Nanobody recognition of an acidic helical surface on viral A-type inclusion protein

The site on viral A-type inclusion protein places carboxylates beside methionines and other nonpolar side chains, mostly along helices. A binder must shield the nonpolar groups from water without burying charges that lack a partner.

Target sequence: MKQQYLIITLAGLLLASCSNHKAQEKDAMNEVIKVHDVAMEKSEQVVKNNILLDSLIKTKAVDSATASNVTQNLSAADKAMEDWMHQFEVEHEGKSHDETMQYMADQKTQIEKVNKQLDAAINQSNQYLSTQKK

Starting nanobody (VHH) sequence: QGQLVESGGGLVQPGGSLRLSCADAGSIVTLDAMAWYRQAPGKERELVARIFLSGSTKYADFVKGRFTISRDNAKSTLYLQMNSLKPEDTAMYYCAREGPRIGLFERYWGQGTRVTVSA

The two are predicted to dock like this:
Amino acid sequence: MKQQYLIITLAGLLLASCSNHKAQEKDAMNEVIKVHDVAMEKSEQVVKNNILLDSLIKTKAVDSATASNVTQNLSAADKAMEDWMHQFEVEHEGKSHDETMQYMADQKTQIEKVNKQLDAAINQSNQYLSTQKK
Amino acid sequence: QGQLVESGGGLVQPGGSLRLSCADAGSIVTLDAMAWYRQAPGKERELVARIFLSGSTKYADFVKGRFTISRDNAKSTLYLQMNSLKPEDTAMYYCAREGPRIGLFERYWGQGTRVTVSA
Repeated sequence: MKQQYLIITLAGLLLASCSNHKAQEKDAMNEVIKVHDVAMEKSEQVVKNNILLDSLIKTKAVDSATASNVTQNLSAADKAMEDWMHQFEVEHEGKSHDETMQYMADQKTQIEKVNKQLDAAINQSNQYLSTQKK
Repeated sequence: QGQLVESGGGLVQPGGSLRLSCADAGSIVTLDAMAWYRQAPGKERELVARIFLSGSTKYADFVKGRFTISRDNAKSTLYLQMNSLKPEDTAMYYCAREGPRIGLFERYWGQGTRVTVSA
């Protein structure tokens, strides 16, 4: 009786723990994907600002020397986003729970850094472009 | 290489409804967004609606709650439910898969489906 209840209780805890682990892994990945989706929208703006600024440099409407840091930061942000997207693994077959949770935490930190880099490039380029009206 | 095939366009009266469909024969899992764009004669293509991998959506201001973008991942199909249609909605409607590439924001287009809103 006691051994049977102990075995049933341990099996129930193991099954509940596995279900909880899958839910935690899904939630962690959803957190990463939410940040990615925000960054994706900013990536479109980074590319738009970079293309516009390149055109203004080529037509000599702005000075390339004063624009150089701005264009470098736009290009770096664009590359950072593509690099992150290229290496992010959506599927984790064969990984332990702890490995999956650590991976998602690391990836969330990385995409959050990319998101801030995109913001900085957008803000800098928007400020520069506003000083170049007319 | 995926193929995007739009359908469901047609002629409709003002105030009517249409449901556009976009089949994605490629079915490749990507981090790219899916979107509907439209192009009226003599105008540039403009975003109508975008749906991200998370299911989050963005709509152009002119939509004003009249359209709903959705995705059925099991069928690899993107939808645009269009209600309260106006003559100004007359355009070719394009399905797109889109995301950043170095130096570009790349969009892969379908062939389009025509929507005409006329009395």

All structures and outcomes are computed rather than measured, each effect coming from a comparison of how modelled interfaces score. Residues are numbered sequentially along each chain, not by an antibody scheme.

(1) With p.Arg50Leu + p.Arg101His, the nanobody scores below the starting design. The edits remove a positive charge from each of CDR2 and CDR3, which may be unhelpful against an acidic site. Neither design is placed reliably on the target, however, so no contact can be blamed.

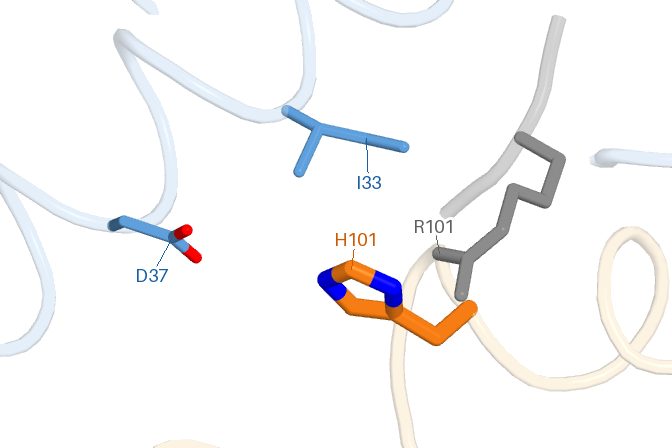
The edit p.Arg101His near target Ile33 and Asp37, with the old binder laid onto the new pose, the old side chain gray, the new one orange and target residues blue. The close-ups each come from a single predicted structure, whose polar contacts are dashed; the text follows the consensus of the predictions, so the two can differ.

(2) Predicted affinity falls from that of the start with p.Leu31Glu + p.Arg101Tyr. Both edits make the binder more negative, so repulsion is conceivable, but the binding geometry is uncertain before and after.

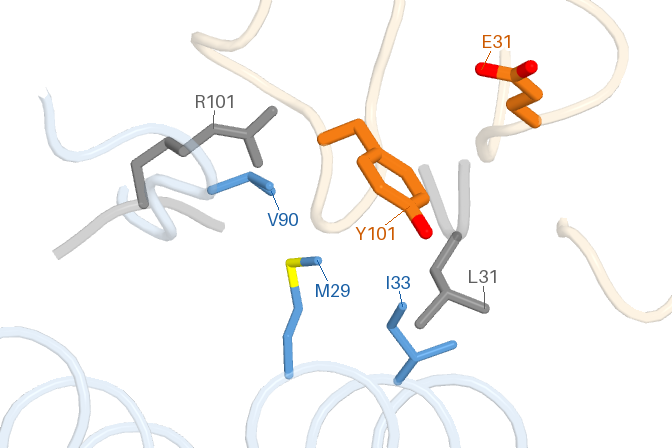
The edits p.Leu31Glu + p.Arg101Tyr with target Met29, Ile33 and Val90, the old binder laid onto the new pose.

(3) The pair p.Glu98Val + p.Pro100His is inferior to the start by the score. CDR3 loses a carboxylate and a backbone-restraining proline, but without a dependable pose, contacts cannot explain the result.

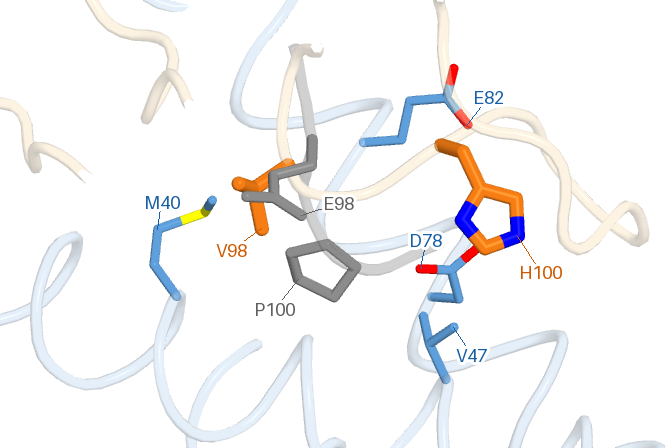
The edits p.Glu98Val + p.Pro100His with target Met40, Val47, Asp78 and Glu82, the old binder laid onto the new pose.

(4) The variant p.Leu31Ile + p.Ile102Arg scores below the start. It moves a side-chain branch in CDR1 and adds a charge to CDR3. The pose remains unsettled, and the two effects cannot be separated.

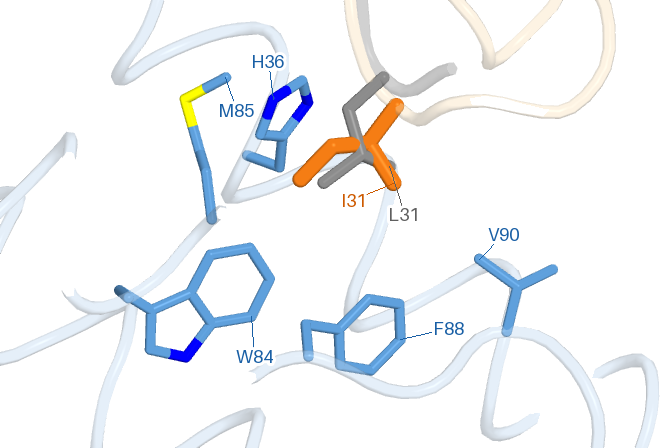
The edit p.Leu31Ile with target His36, Trp84, Met85, Phe88 and Val90.

(5) With p.Ser54Asn + p.Phe105Leu, predicted affinity falls relative to the start. A CDR2 hydroxyl becomes an amide and CDR3 loses an aromatic ring, again with no trustworthy contacts to interpret.

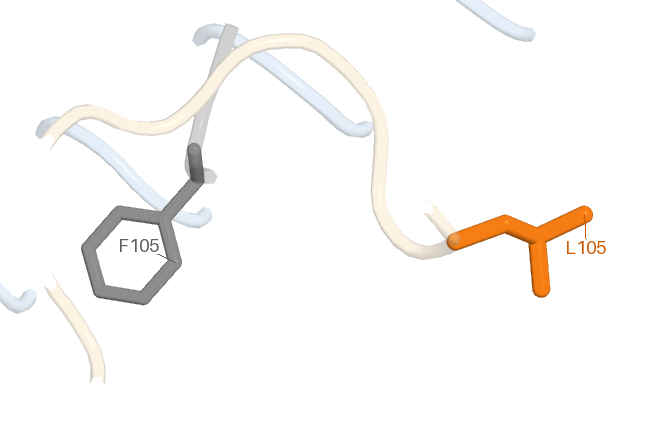
The edit p.Phe105Leu, with the old binder laid onto the new pose and no target residue near enough to draw.

(6) Combining p.Asp32Asn + p.Leu104Ile gives a design that scores below the start. These conservative edits in CDR1 and CDR3 leave the placement unresolved, and the start remains the best design so far.

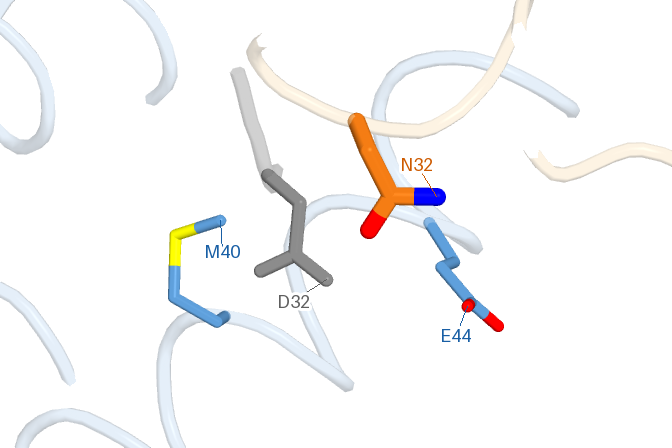
The edit p.Asp32Asn with target Met40 and Glu44, the old binder laid onto the new pose.

(7) With p.Phe105Trp + p.Arg107Lys, predicted affinity rises sharply. The model now settles on a pose, in which Trp105 of CDR3 lies against target Met40, Ser43 and Glu44, while binder Lys107 makes no persistent contact. The broad indole plausibly anchors the loop on the helix, although this trial does not isolate it. Both edits are carried forward.

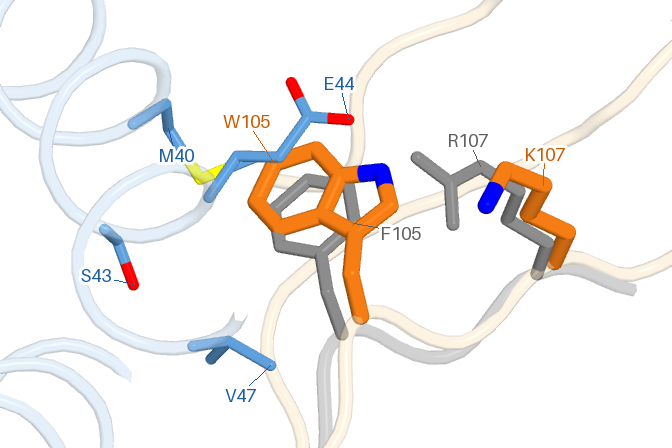
The edits p.Phe105Trp + p.Arg107Lys with target Met40, Ser43, Glu44 and Val47.

(8) The pair p.Asp32Phe + p.Ser56Lys scores far below the best design so far. Beforehand, Asp32 in CDR1 grazes target Met40 and Met85, and Ser56 in CDR2 just reaches target Asp37; afterwards, no reliable pose remains. Larger side chains may not fit at one or both positions, even though phenylalanine suits methionine and lysine suits aspartate in principle.

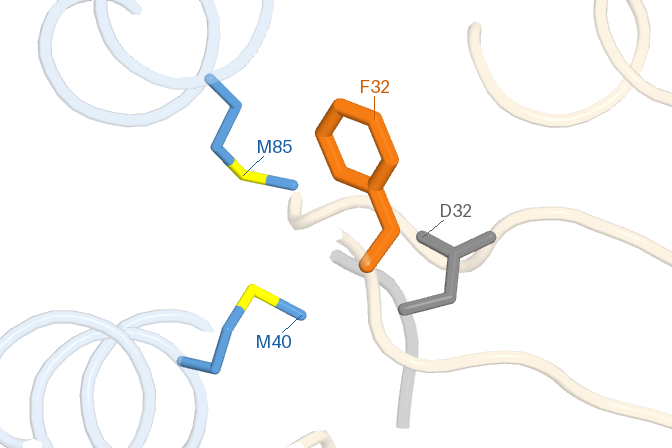
The edit p.Asp32Phe with target Met40 and Met85.

(9) The variant p.Phe52Tyr + p.Ile102Tyr is superior by the score and becomes the best design so far. In CDR2, the ring at 52 stays against target Asp37 and Met40 but leaves Glu41, and neighbouring binder Leu53 gains a backbone hydrogen bond to Asp37. In CDR3, residue 102 still rests on target Glu82, trading its backbone hydrogen bond there for packing against Lys79 and a hydrogen bond to Asp83. Tyrosine offers both a flat surface and a donor for carboxylates, but either edit could account for the gain.

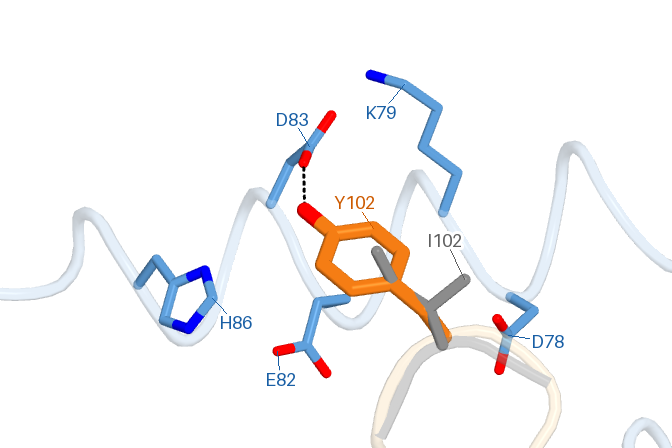
The edit p.Ile102Tyr with target Asp78, Lys79, Glu82, Asp83 and His86.

(10) On introducing p.Tyr52Arg + p.Arg101Lys, predicted affinity falls steeply. Binder Arg52 keeps contact with target Asp37 but loses Met40, while binder residue 101 only brushes target Glu82 in either form. The bond from binder Leu53 to target Asp37 also disappears, as does the packing of binder Pro100 against target Ser43. This suggests that a ring covering methionine is worth more at 52 than a positive charge near aspartate.

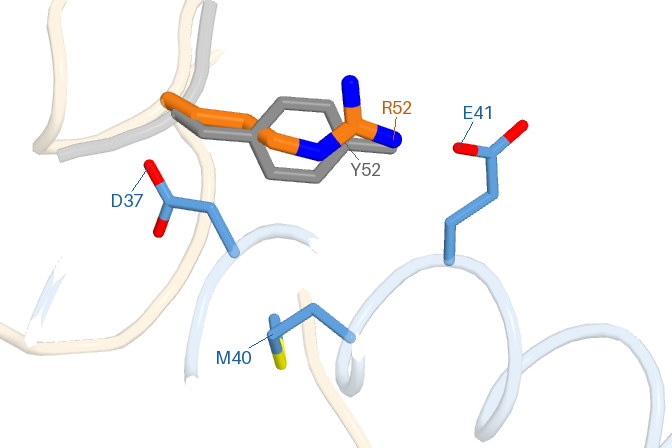
The edit p.Tyr52Arg with target Asp37, Met40 and Glu41.

(11) With p.Thr30Ser + p.Tyr102Arg, the nanobody scores above the best design so far, and both edits are kept. Residue 30 in CDR1 has no lasting target contact before or after. Binder Arg102 gives up the tyrosine's packing and its bond to target Asp83, but makes a backbone hydrogen bond to Glu82. Binder Gly103 switches its backbone bond from target Asp78 to Glu82, and binder Pro100 leaves target Ser43. The gain may reflect a better seating of CDR3 on Glu82, perhaps aided by general charge attraction, though no salt bridge from Arg102 appears.

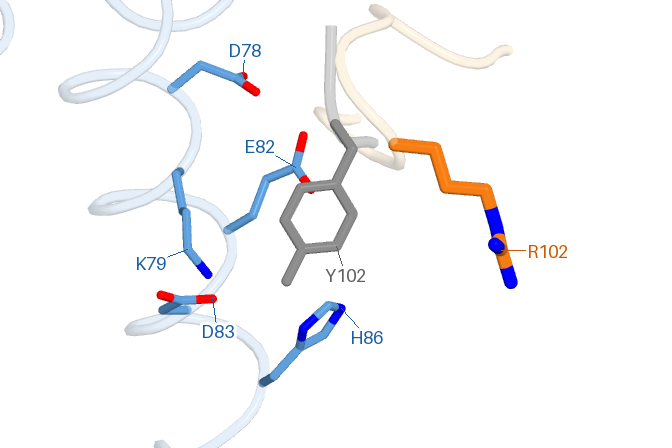
The edit p.Tyr102Arg with target Asp78, Lys79, Glu82, Asp83 and His86.

(12) The pair p.Arg50Leu + p.Leu104Val is markedly inferior by the score to the best design so far. Leucine at binder position 50 abolishes a salt bridge with target Glu44. Binder Leu104 lightly touches target Val47, Ile51 and Glu82, whereas the shorter valine reaches only Val47. The backbone bonds from binder Leu53 and Gly103 to the target are also lost. The missing salt bridge is a likely cause, though it is not tested alone.

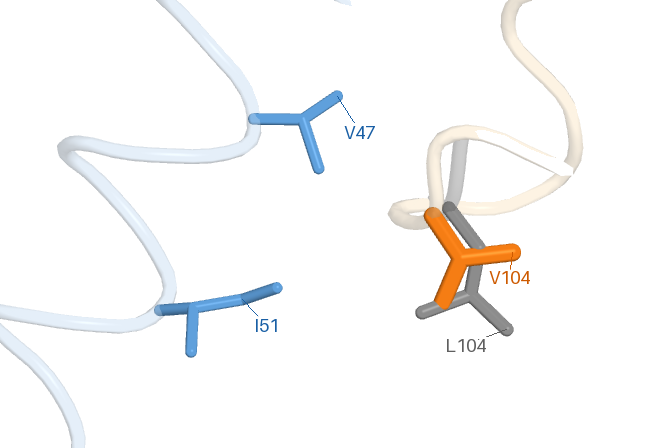
The edit p.Leu104Val with target Val47 and Ile51.

(13) With p.Ser54Tyr + p.Pro100Gly, predicted affinity falls greatly and the pose becomes uncertain. In the best design so far, binder Ser54 hydrogen-bonds to target Asp37 through both backbone and side chain, and binder Pro100 sits against target Met40 and Met85. Tyrosine is probably too long to reproduce the serine's geometry, while glycine removes nonpolar surface and may loosen CDR3.

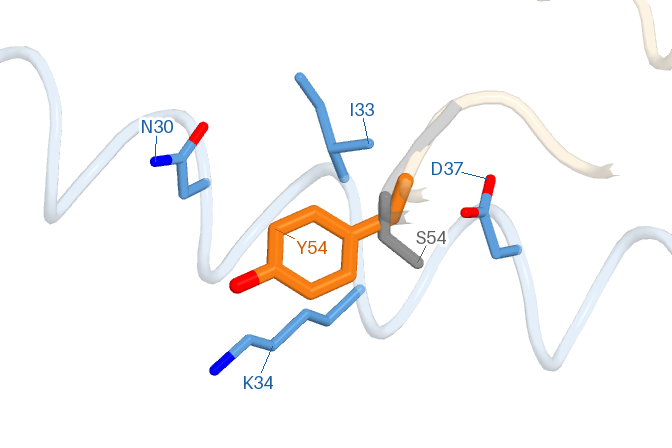
The edit p.Ser54Tyr with target Asn30, Ile33, Lys34 and Asp37.

(14) The variant p.Arg101Tyr + p.Trp105Leu scores far below the best design so far and can no longer be placed with confidence. Binder Arg101 has only marginal contact with target Glu82, whereas binder Trp105 covers target Met40, Ser43 and Glu44. Loss of the indole is thus the likelier cause, in keeping with trial 7, although every trial that alters Arg101 also scores lower.

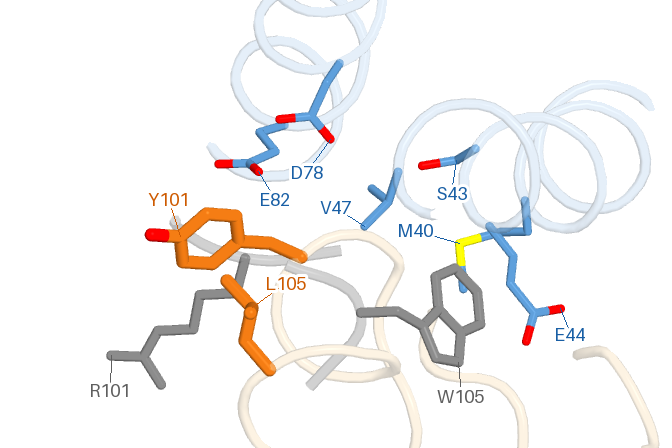
The edits p.Arg101Tyr + p.Trp105Leu with target Met40, Ser43, Glu44, Val47, Asp78 and Glu82, the variant laid onto the earlier design's pose.

(15) For p.Leu31Ile + p.Arg102Gly, predicted affinity falls by a wide margin. Binder Leu31 lies against target Met85 and Phe88; isoleucine keeps Met85 but exchanges Phe88 for His36. Binder Gly102 retains the backbone bond to target Glu82, so that bond alone does not preserve the score. Poorer nonpolar fit, lost charge or added loop flexibility could each contribute.

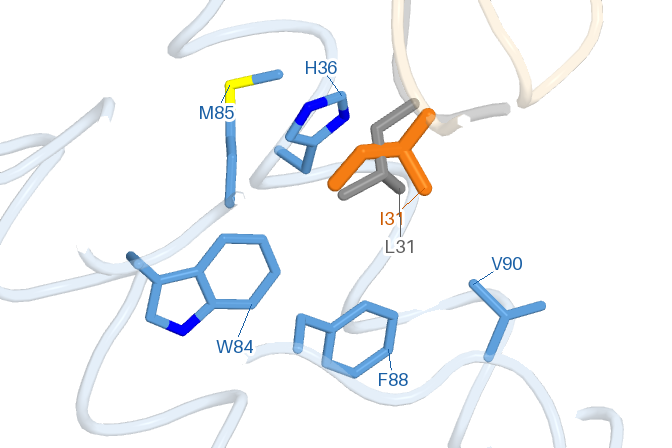
The edit p.Leu31Ile with target His36, Trp84, Met85, Phe88 and Val90.

The best design overall is that of trial 11, which differs from the start by p.Thr30Ser + p.Phe52Tyr + p.Ile102Arg + p.Phe105Trp + p.Arg107Lys. It scores far above the start, and its interface is predicted with confidence.

Final nanobody sequence: QGQLVESGGGLVQPGGSLRLSCADAGSIVSLDAMAWYRQAPGKERELVARIYLSGSTKYADFVKGRFTISRDNAKSTLYLQMNSLKPEDTAMYYCAREGPRRGLWEKYWGQGTRVTVSA

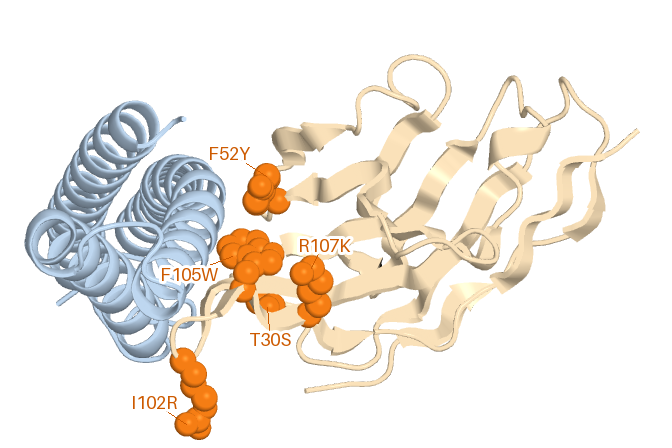
The whole final complex, with the target pale blue, the binder pale orange and side chains that differ from the start as orange spheres.

The predictions favor a binder that covers the target's methionines and supplies partners to the surrounding carboxylates. Nonpolar cover comes from a large aromatic at 105 and a tyrosine at 52 over target Met40, proline at 100 against Met40 and Met85, and leucine at 31 against Met85 and Phe88. Binder Val29 and Leu53 extend it to target Val90 and Ile33, respectively. On the polar side, binder Arg50 and Lys58 pair with target Glu44 and Glu41, the binder's Leu53 backbone and small Ser54 engage target Asp37, and binder Arg102 and Gly103 make backbone bonds to target Glu82.

Because the edits come in pairs, preferences at single positions remain inferences. With that limit, the predictions disfavor shrinking binder Trp105, replacing Arg50 or Pro100, reshaping Leu31, putting glycine at 102, and adding bulk at 32, 54 or 56. They also argue against adding positive charge to match this acidic site when the price is the aromatic ring at 52.